Q: What is the target?

A: It is a protein containing a HicB-like antitoxin domain, and the sequence here may be just one domain of it.

Q: Here is the target: MTKLRYPVLVSPLLPEDGGGFLATVPDLPGCMSDGETPQDAISNVQDAIESWIEAAHDVGRDISQPSLQAALG

And here is the starting binder, a nanobody, numbered sequentially along the chain: DVQLQESGGGSVQAGGSLTLSCTASGLFINLFPLGWYRQAPGKERELIATITSDGEGYYKDSVQGRFIITRDNTGDNTKSTVTLQMNRLKPEDTAVYYCNTIGGSPSYRTWGQGTRVTVSS

Modelled complex:
């Protein structure tokens, strides 16, 4: 994989949502995962990114490049 | 945990139509893109259509113009219903059809039993 890196937002989940942490990918709408720790959520979302990109290729959907802000972070 | 249940399959003659339905449940399910896959005997499962949370559909060339994917995000964040209207069916469309999420980790991608479609000449 080339070294494109998508920015990830990690936020805590409320207890009624099961607790833990949610990782979302703003540049890939609907791409998300969770984990018990922020580190787990970040690790899990990498699999989600791969799946999202593979599906987009399969149906000819355009794929956004990572935002410049994420490249600086 | 995500649960998916497909329905609406059956047997139809070539040229006919069928409507498939998928009930999906899980945390934030209404925010995920959803998709329809199919698996013909002896072949790998293939993605044939996706739909965004906003209702925009995308299609593999083999079904473009014949299949229409739609969704209804009833309830709060935990339920979504996805429909696949299949028109001008061909024998090549014979397969077991599955729905699933797009862009989730493996814990969000669980396969149901599928719904069988048989198209005869």
């Amino acid at each position: 994989m080339t070294k494109l890196r998508y920015p990830v937002l990690v936020s805590p989940l409320l207890p009624e949502d099961g607790g833990g942490f949610l990782a979302t990918v703003p540049d890939l709408p609907g791409c998300m995962s969770d984990g018990e720790t922020p580190q787990d959520a970040i690790s899990n979302v990498q699999d989600a990114i791969e799946s999202w990109i593979e599906a987009a290729h399969d149906v000819g959907r355009d794929i956004s490049q990572p935002s410049l802000q994420a490249a600086l972070g | 945990d995500v649960q998916l249940q497909e329905s609406g399959g059956g047997s139809v003659q070539a040229g006919g139509s069928l409507t498939l339905s998928c009930t999906a449940s899980g945390l934030f399910i209404n925010l995920f893109p959803l998709g329809w896959y199919r698996q013909a005997p002896g072949k790998e499962r293939e993605l044939i259509a996706t739909i965004t949370s906003d209702g925009e559909g995308y299609y593999k060339d083999s079904v473009q113009g014949r299949f229409i994917i739609t969704r209804d995000n009833t309830g709060d964040n935990t339920k979504s219903t996805v429909t696949l209207q299949m028109n001008r069916l061909k024998p090549e469309d014979t397969a077991v059809y599955y729905c699933n999420t797009i862009g989730g980790s493996p814990s969000y991608r669980t396969w149901g039993q599928g719904t069988r479609v048989t198209v005869s000449s």

Where do they meet?

A: The target's site includes a strand carrying M32, S33 and D34, a helical stretch from N44 to V59, and neighbouring loops. All structures and binding outcomes here are computed, with no experiments behind them.

Q: Does P to R at position 106, in the binder's CDR3, leave predicted affinity intact?

A: Predicted affinity actually increases. Proline only rests against target D47. Arginine forms salt bridges with target D47, E50 and E54, adds a backbone hydrogen bond to D47 and touches S51. Matching this acidic patch probably outweighs the loss of binder Y108's hydrogen bond to target D34. This becomes the working design.

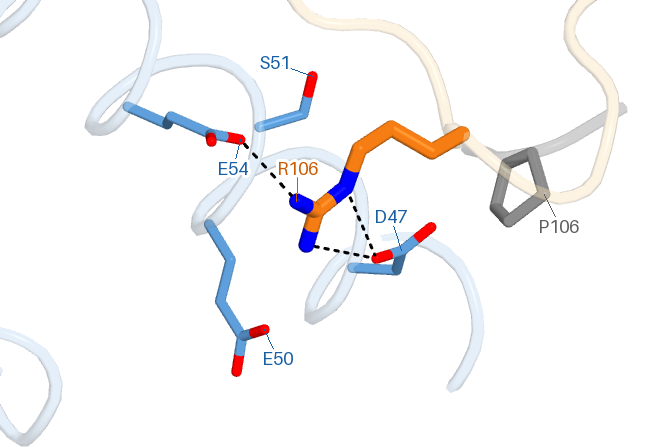
P to R at position 106 is shown with the old side chain gray, the new one orange, and target D47, E50, S51 and E54 blue. The close-ups each come from a single predicted structure, whose polar contacts are dashed; the text counts only contacts that most of the models share.

Q: Do Y to V at position 58 and G to T at position 104 sacrifice modelled binding strength?

A: Yes, modelled strength falls, and both are discarded. In CDR2, the shorter valine keeps target V59 but no longer reaches R61. Threonine, like glycine, only grazes the target, while binder G103 loses its backbone hydrogen bond to target M32. Either substitution could be responsible.

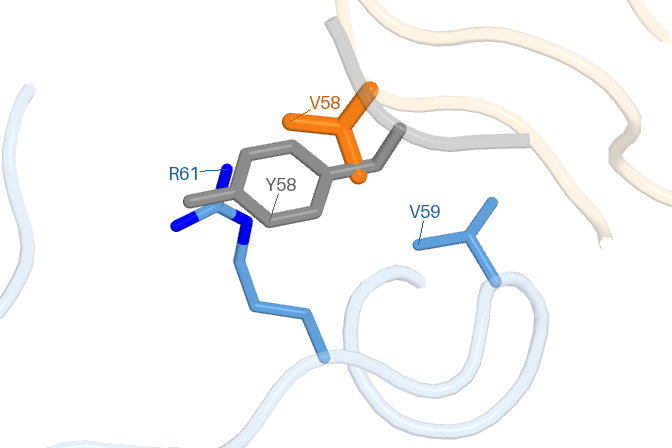
Y to V at position 58 appears beside target V59 and R61.

Q: Predict the consequence of G to L at position 103 and S to Y at position 105 for target engagement.

A: Probably no change, so the working design stays. Leucine trades the backbone bond for packing against target C31, M32, A48 and W52. Tyrosine trades a hydrogen bond to target D47 for contact with S33 and N44. Binder R106 loses two salt bridges, so gains and losses may cancel.

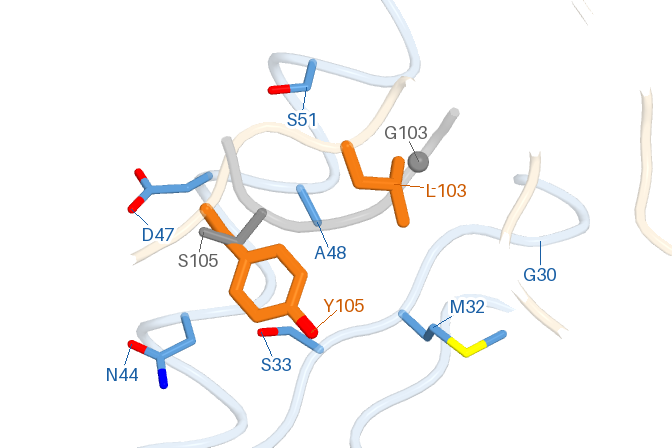
G to L at position 103 and S to Y at position 105 appear near target M32, S33, N44 and A48.

Q: Tell me plainly whether P to N at position 33 and G to Q at position 104 help or harm predicted binding.

A: They help in the prediction, and both are kept. In CDR1, proline's contact with target G30 gives way to a hydrogen bond from asparagine's amide to the target P29 backbone. Glutamine hardly meets the target, and binder R109 loses its bond to target S51.

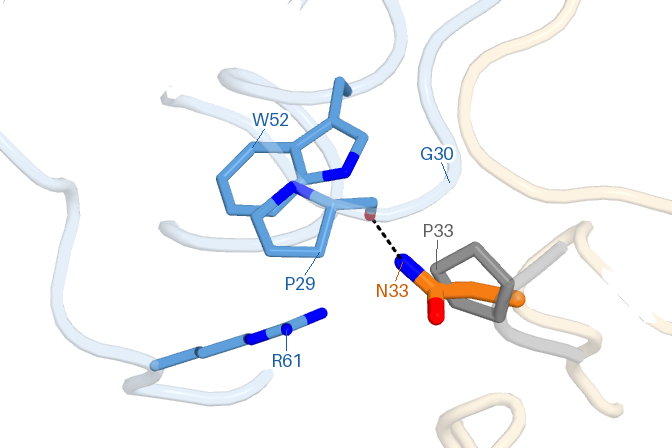
P to N at position 33 appears with target P29, G30, W52 and R61.

Q: Does S to P at position 105 leave predicted affinity intact?

A: Yes, predicted affinity is about the same, and serine stays. Proline exchanges the hydrogen bond to target D47 for packing against S33 and A48. Binder Y108 and R109 recover their hydrogen bonds, without a net benefit.

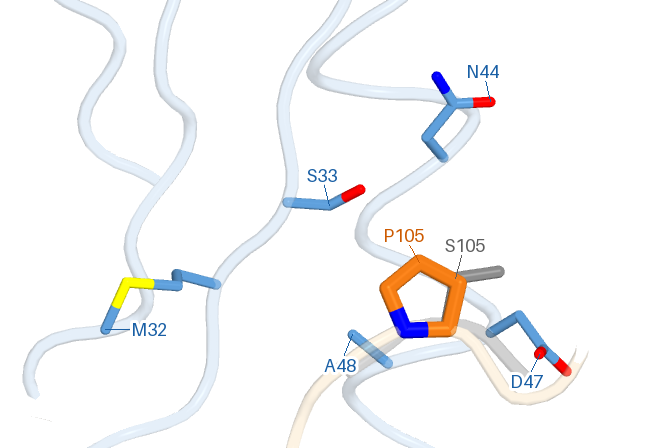
S to P at position 105 appears near target S33, D47 and A48.

Q: Do L to I at position 31 and G to R at position 103 sacrifice modelled strength?

A: Yes, modelled strength falls sharply, and the variant is dropped. Beforehand, binder L31 skims target G30 and M32, while binder G103 bonds to the M32 backbone. Afterwards, the nanobody cannot be placed reliably. Arginine might crowd the strand, but leucine was tolerated there, so size alone is a doubtful explanation.

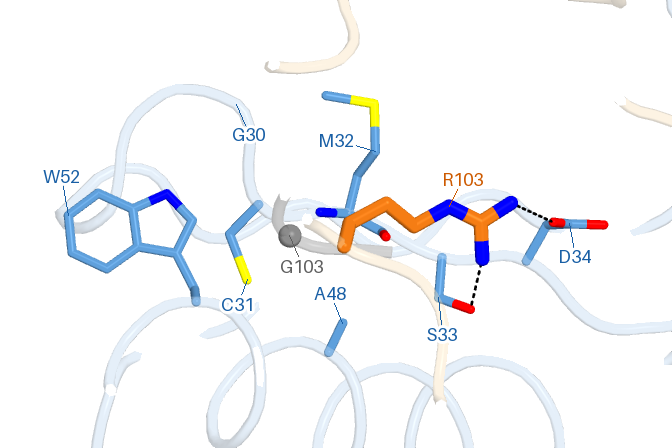
G to R at position 103 appears with target C31, M32, A48 and W52.

Q: What do you predict for F to V at position 32 with N to K at position 33?

A: Probably much weaker engagement, so neither is kept. Phenylalanine lies against target M32 and asparagine bonds to target P29, but the variant has no dependable bound arrangement. The contacts therefore cannot tell us which substitution matters.

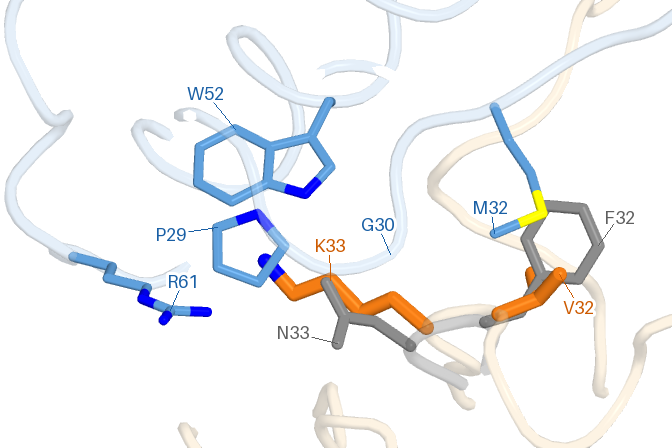
F to V at position 32 and N to K at position 33 appear near target P29, G30 and M32.

Q: Does T to L at position 50 help or harm predicted binding?

A: Neither, really, by the prediction. Both CDR2 side chains sit against target V59, and the more hydrophobic leucine finds no additional partner. Threonine stays.

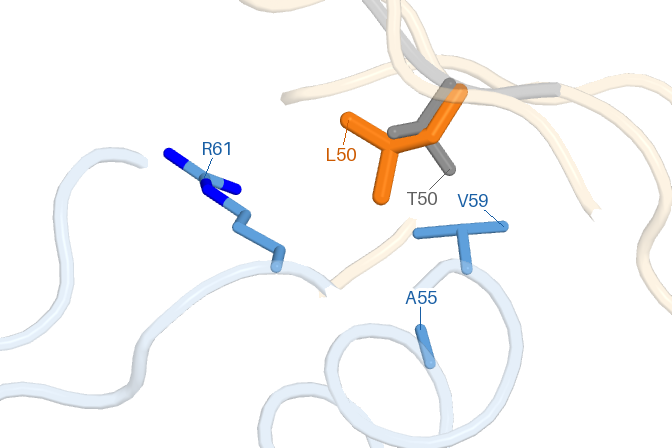
T to L at position 50 appears beside target A55, V59 and R61.

Q: Does L to N at position 27 leave computed affinity intact?

A: Yes, computed affinity holds. Leucine's packing against target D17 becomes a hydrogen bond to that residue's backbone, apparently an even exchange for CDR1. The working design keeps leucine.

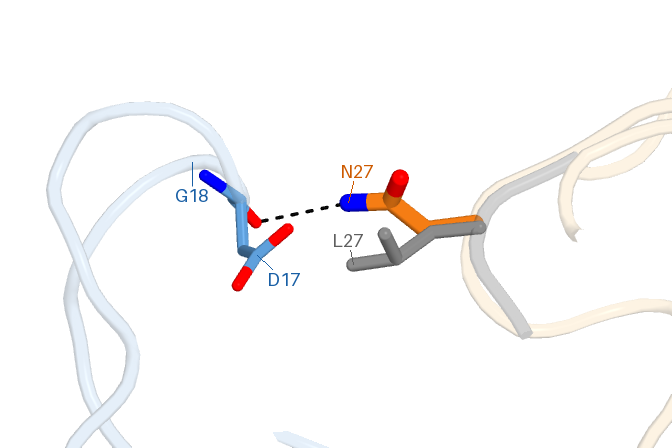
L to N at position 27 appears with target D17 and G18.

Q: Do F to L at position 32 and T to S at position 52 sacrifice modelled strength?

A: No, modelled strength improves, and both are carried forward. Leucine preserves the hydrophobic contact with target M32. Serine, like threonine, only brushes target R61, but binder N33 gains a hydrogen bond to that arginine. The smaller side chains may make room for this bond, though neither can take the credit alone.

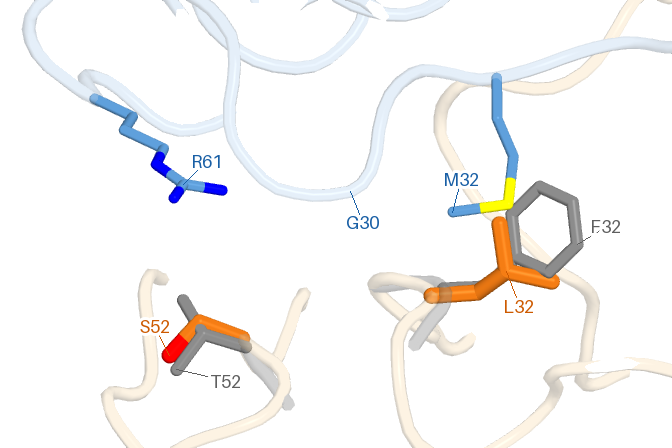
F to L at position 32 and T to S at position 52 appear with target G30, M32 and R61.

Q: Predict the consequence of N to P at position 33 with R to P at position 106.

A: Probably weaker engagement, so the working design stands. Restoring both prolines removes the hydrogen bonds to target P29 and R61 and the salt bridges to the acidic helix. Their packing against target G30, D47 and S51 seems a poor replacement.

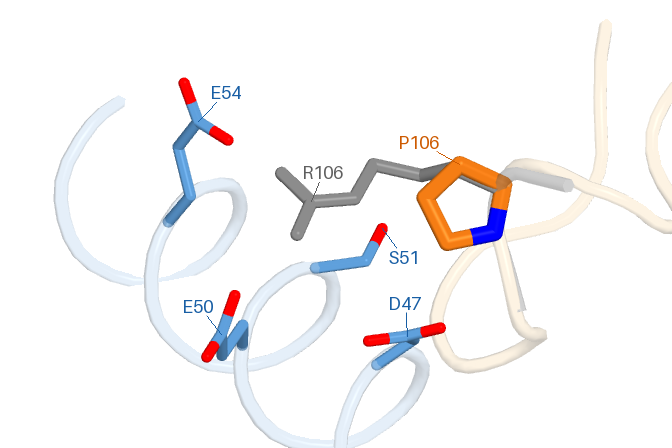
R to P at position 106 appears beside target D47, E50, S51 and E54.

Q: Plainly, do S to A at position 52 and R to I at position 109 help or harm predicted binding?

A: Predicted binding hardly moves, and neither is adopted. Alanine, like serine, scarcely reaches target R61. Isoleucine has no consistent partner, but binder R109 only grazes target S51 in the working design, so there may be little to lose.

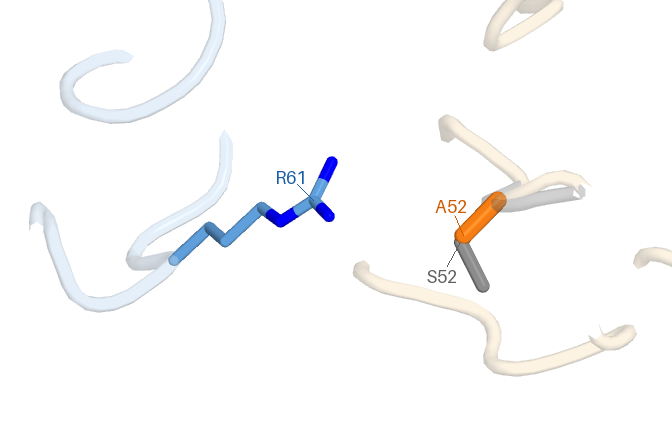
S to A at position 52 appears beside target R61.

Q: Do N to P at position 33 and S to A at position 105 leave predicted affinity intact?

A: No, predicted affinity drops, and both are set aside. Neither new side chain can form hydrogen bonds, so their predecessors' bonds to target P29, R61 and D47 give way to simple contact with G30 and D47.

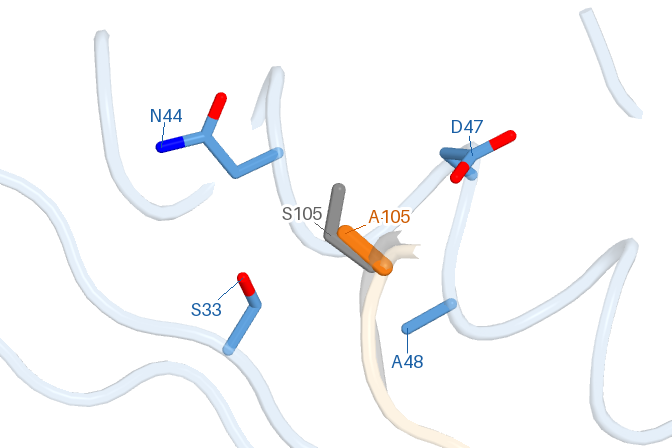
S to A at position 105 appears with target S33, N44, D47 and A48.

Q: Does N to P at position 33 alone sacrifice modelled strength?

A: Yes, modelled strength is lost, so asparagine stays. Proline touches target G30 but gives up the bonds to P29 and R61, and a new contact between binder F28 and target M32 does not compensate. This isolates asparagine's contribution, which probably comes from those bonds.

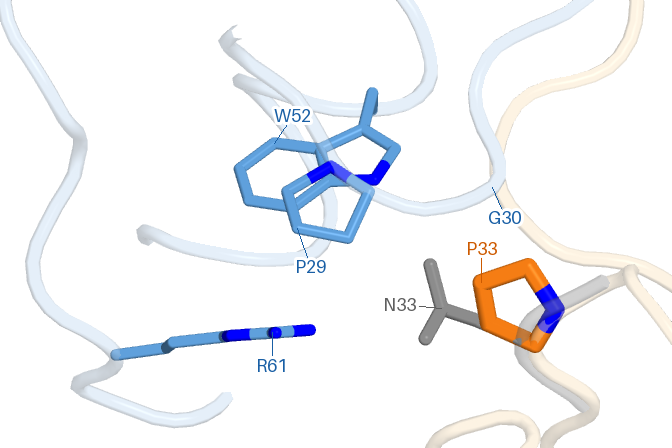
N to P at position 33 appears near target P29, G30 and R61.

Q: What is the expected consequence of S to L at position 52?

A: Probably far weaker engagement, and serine is retained. Leucine presses against target R61, which serine hardly touches, and binder N33 loses its bond to that arginine. Bulk here seems to obstruct the bond, consistent with alanine being tolerated and the bond being absent with threonine.

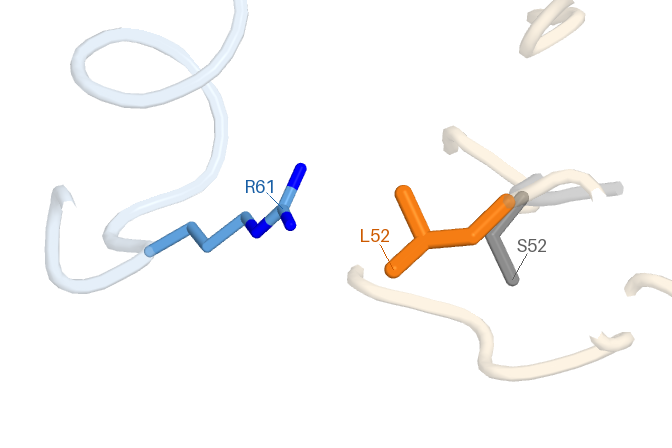
S to L at position 52 appears beside target R61.

Q: On the current working design, does S to P at position 105 help or harm predicted binding?

A: It is predicted to help, and proline is kept. The hydrogen bond to target D47 goes, but the ring nestles against S33, A48 and now N44. Binder Q104 gains a backbone hydrogen bond to target S51, while binder R106 loses contact there. This substitution was neutral earlier, so its value apparently depends on the intervening changes at binder positions 32 and 52.

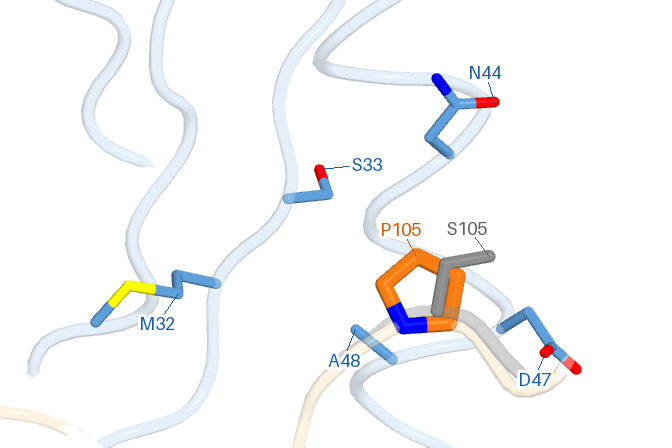
S to P at position 105 appears with target S33, N44, D47 and A48.

Q: Does Y to F at position 58 leave computed affinity intact?

A: Yes, computed affinity is intact. Either aromatic ring lies against target V59 and R61, suggesting that the hydroxyl adds little. Tyrosine stays.

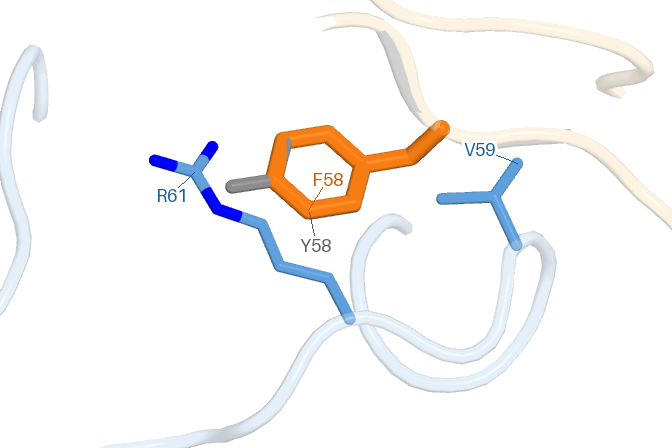
Y to F at position 58 appears beside target V59 and R61.

Q: Which design comes out best overall?

A: This one: DVQLQESGGGSVQAGGSLTLSCTASGLFINLLNLGWYRQAPGKERELIATISSDGEGYYKDSVQGRFIITRDNTGDNTKSTVTLQMNRLKPEDTAVYYCNTIGQPRSYRTWGQGTRVTVSS

It carries F to L at position 32, P to N at 33, T to S at 52, G to Q at 104, S to P at 105 and P to R at 106. Its predicted binding is far better than the starting design's, with a confidently modelled interface.

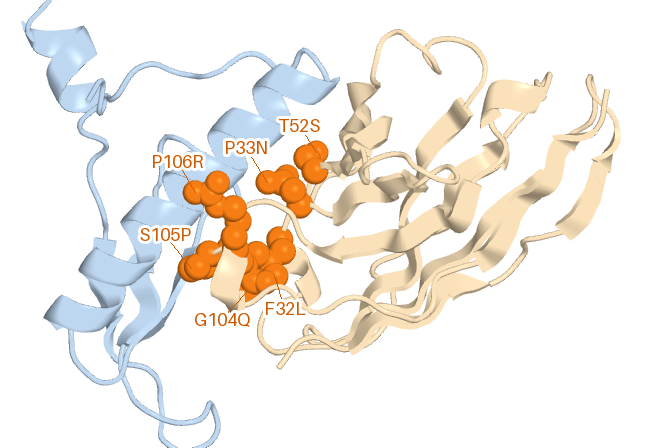
The final complex shows the target in pale blue and the binder in pale orange, with substituted side chains as orange spheres.

Q: What does this target want from a binder?

A: The predictions favor arginine at binder position 106, facing target D47, E50 and E54, and asparagine at 33, bonding to target P29 and R61. They pair leucine at 32, against target M32, with a small side chain at 52. In that setting, they prefer proline at 105, between strand and helix. Binder G103 supplies a backbone bond to the strand, and an aromatic ring at 58 covers target V59 and R61. Binder positions 27 and 50 allow some latitude.

They disfavor proline at binder position 33 and, especially, bulk at 52. Valine at 32 or 58, lysine at 33 and arginine at 103 also warrant caution, although each appears only alongside another substitution.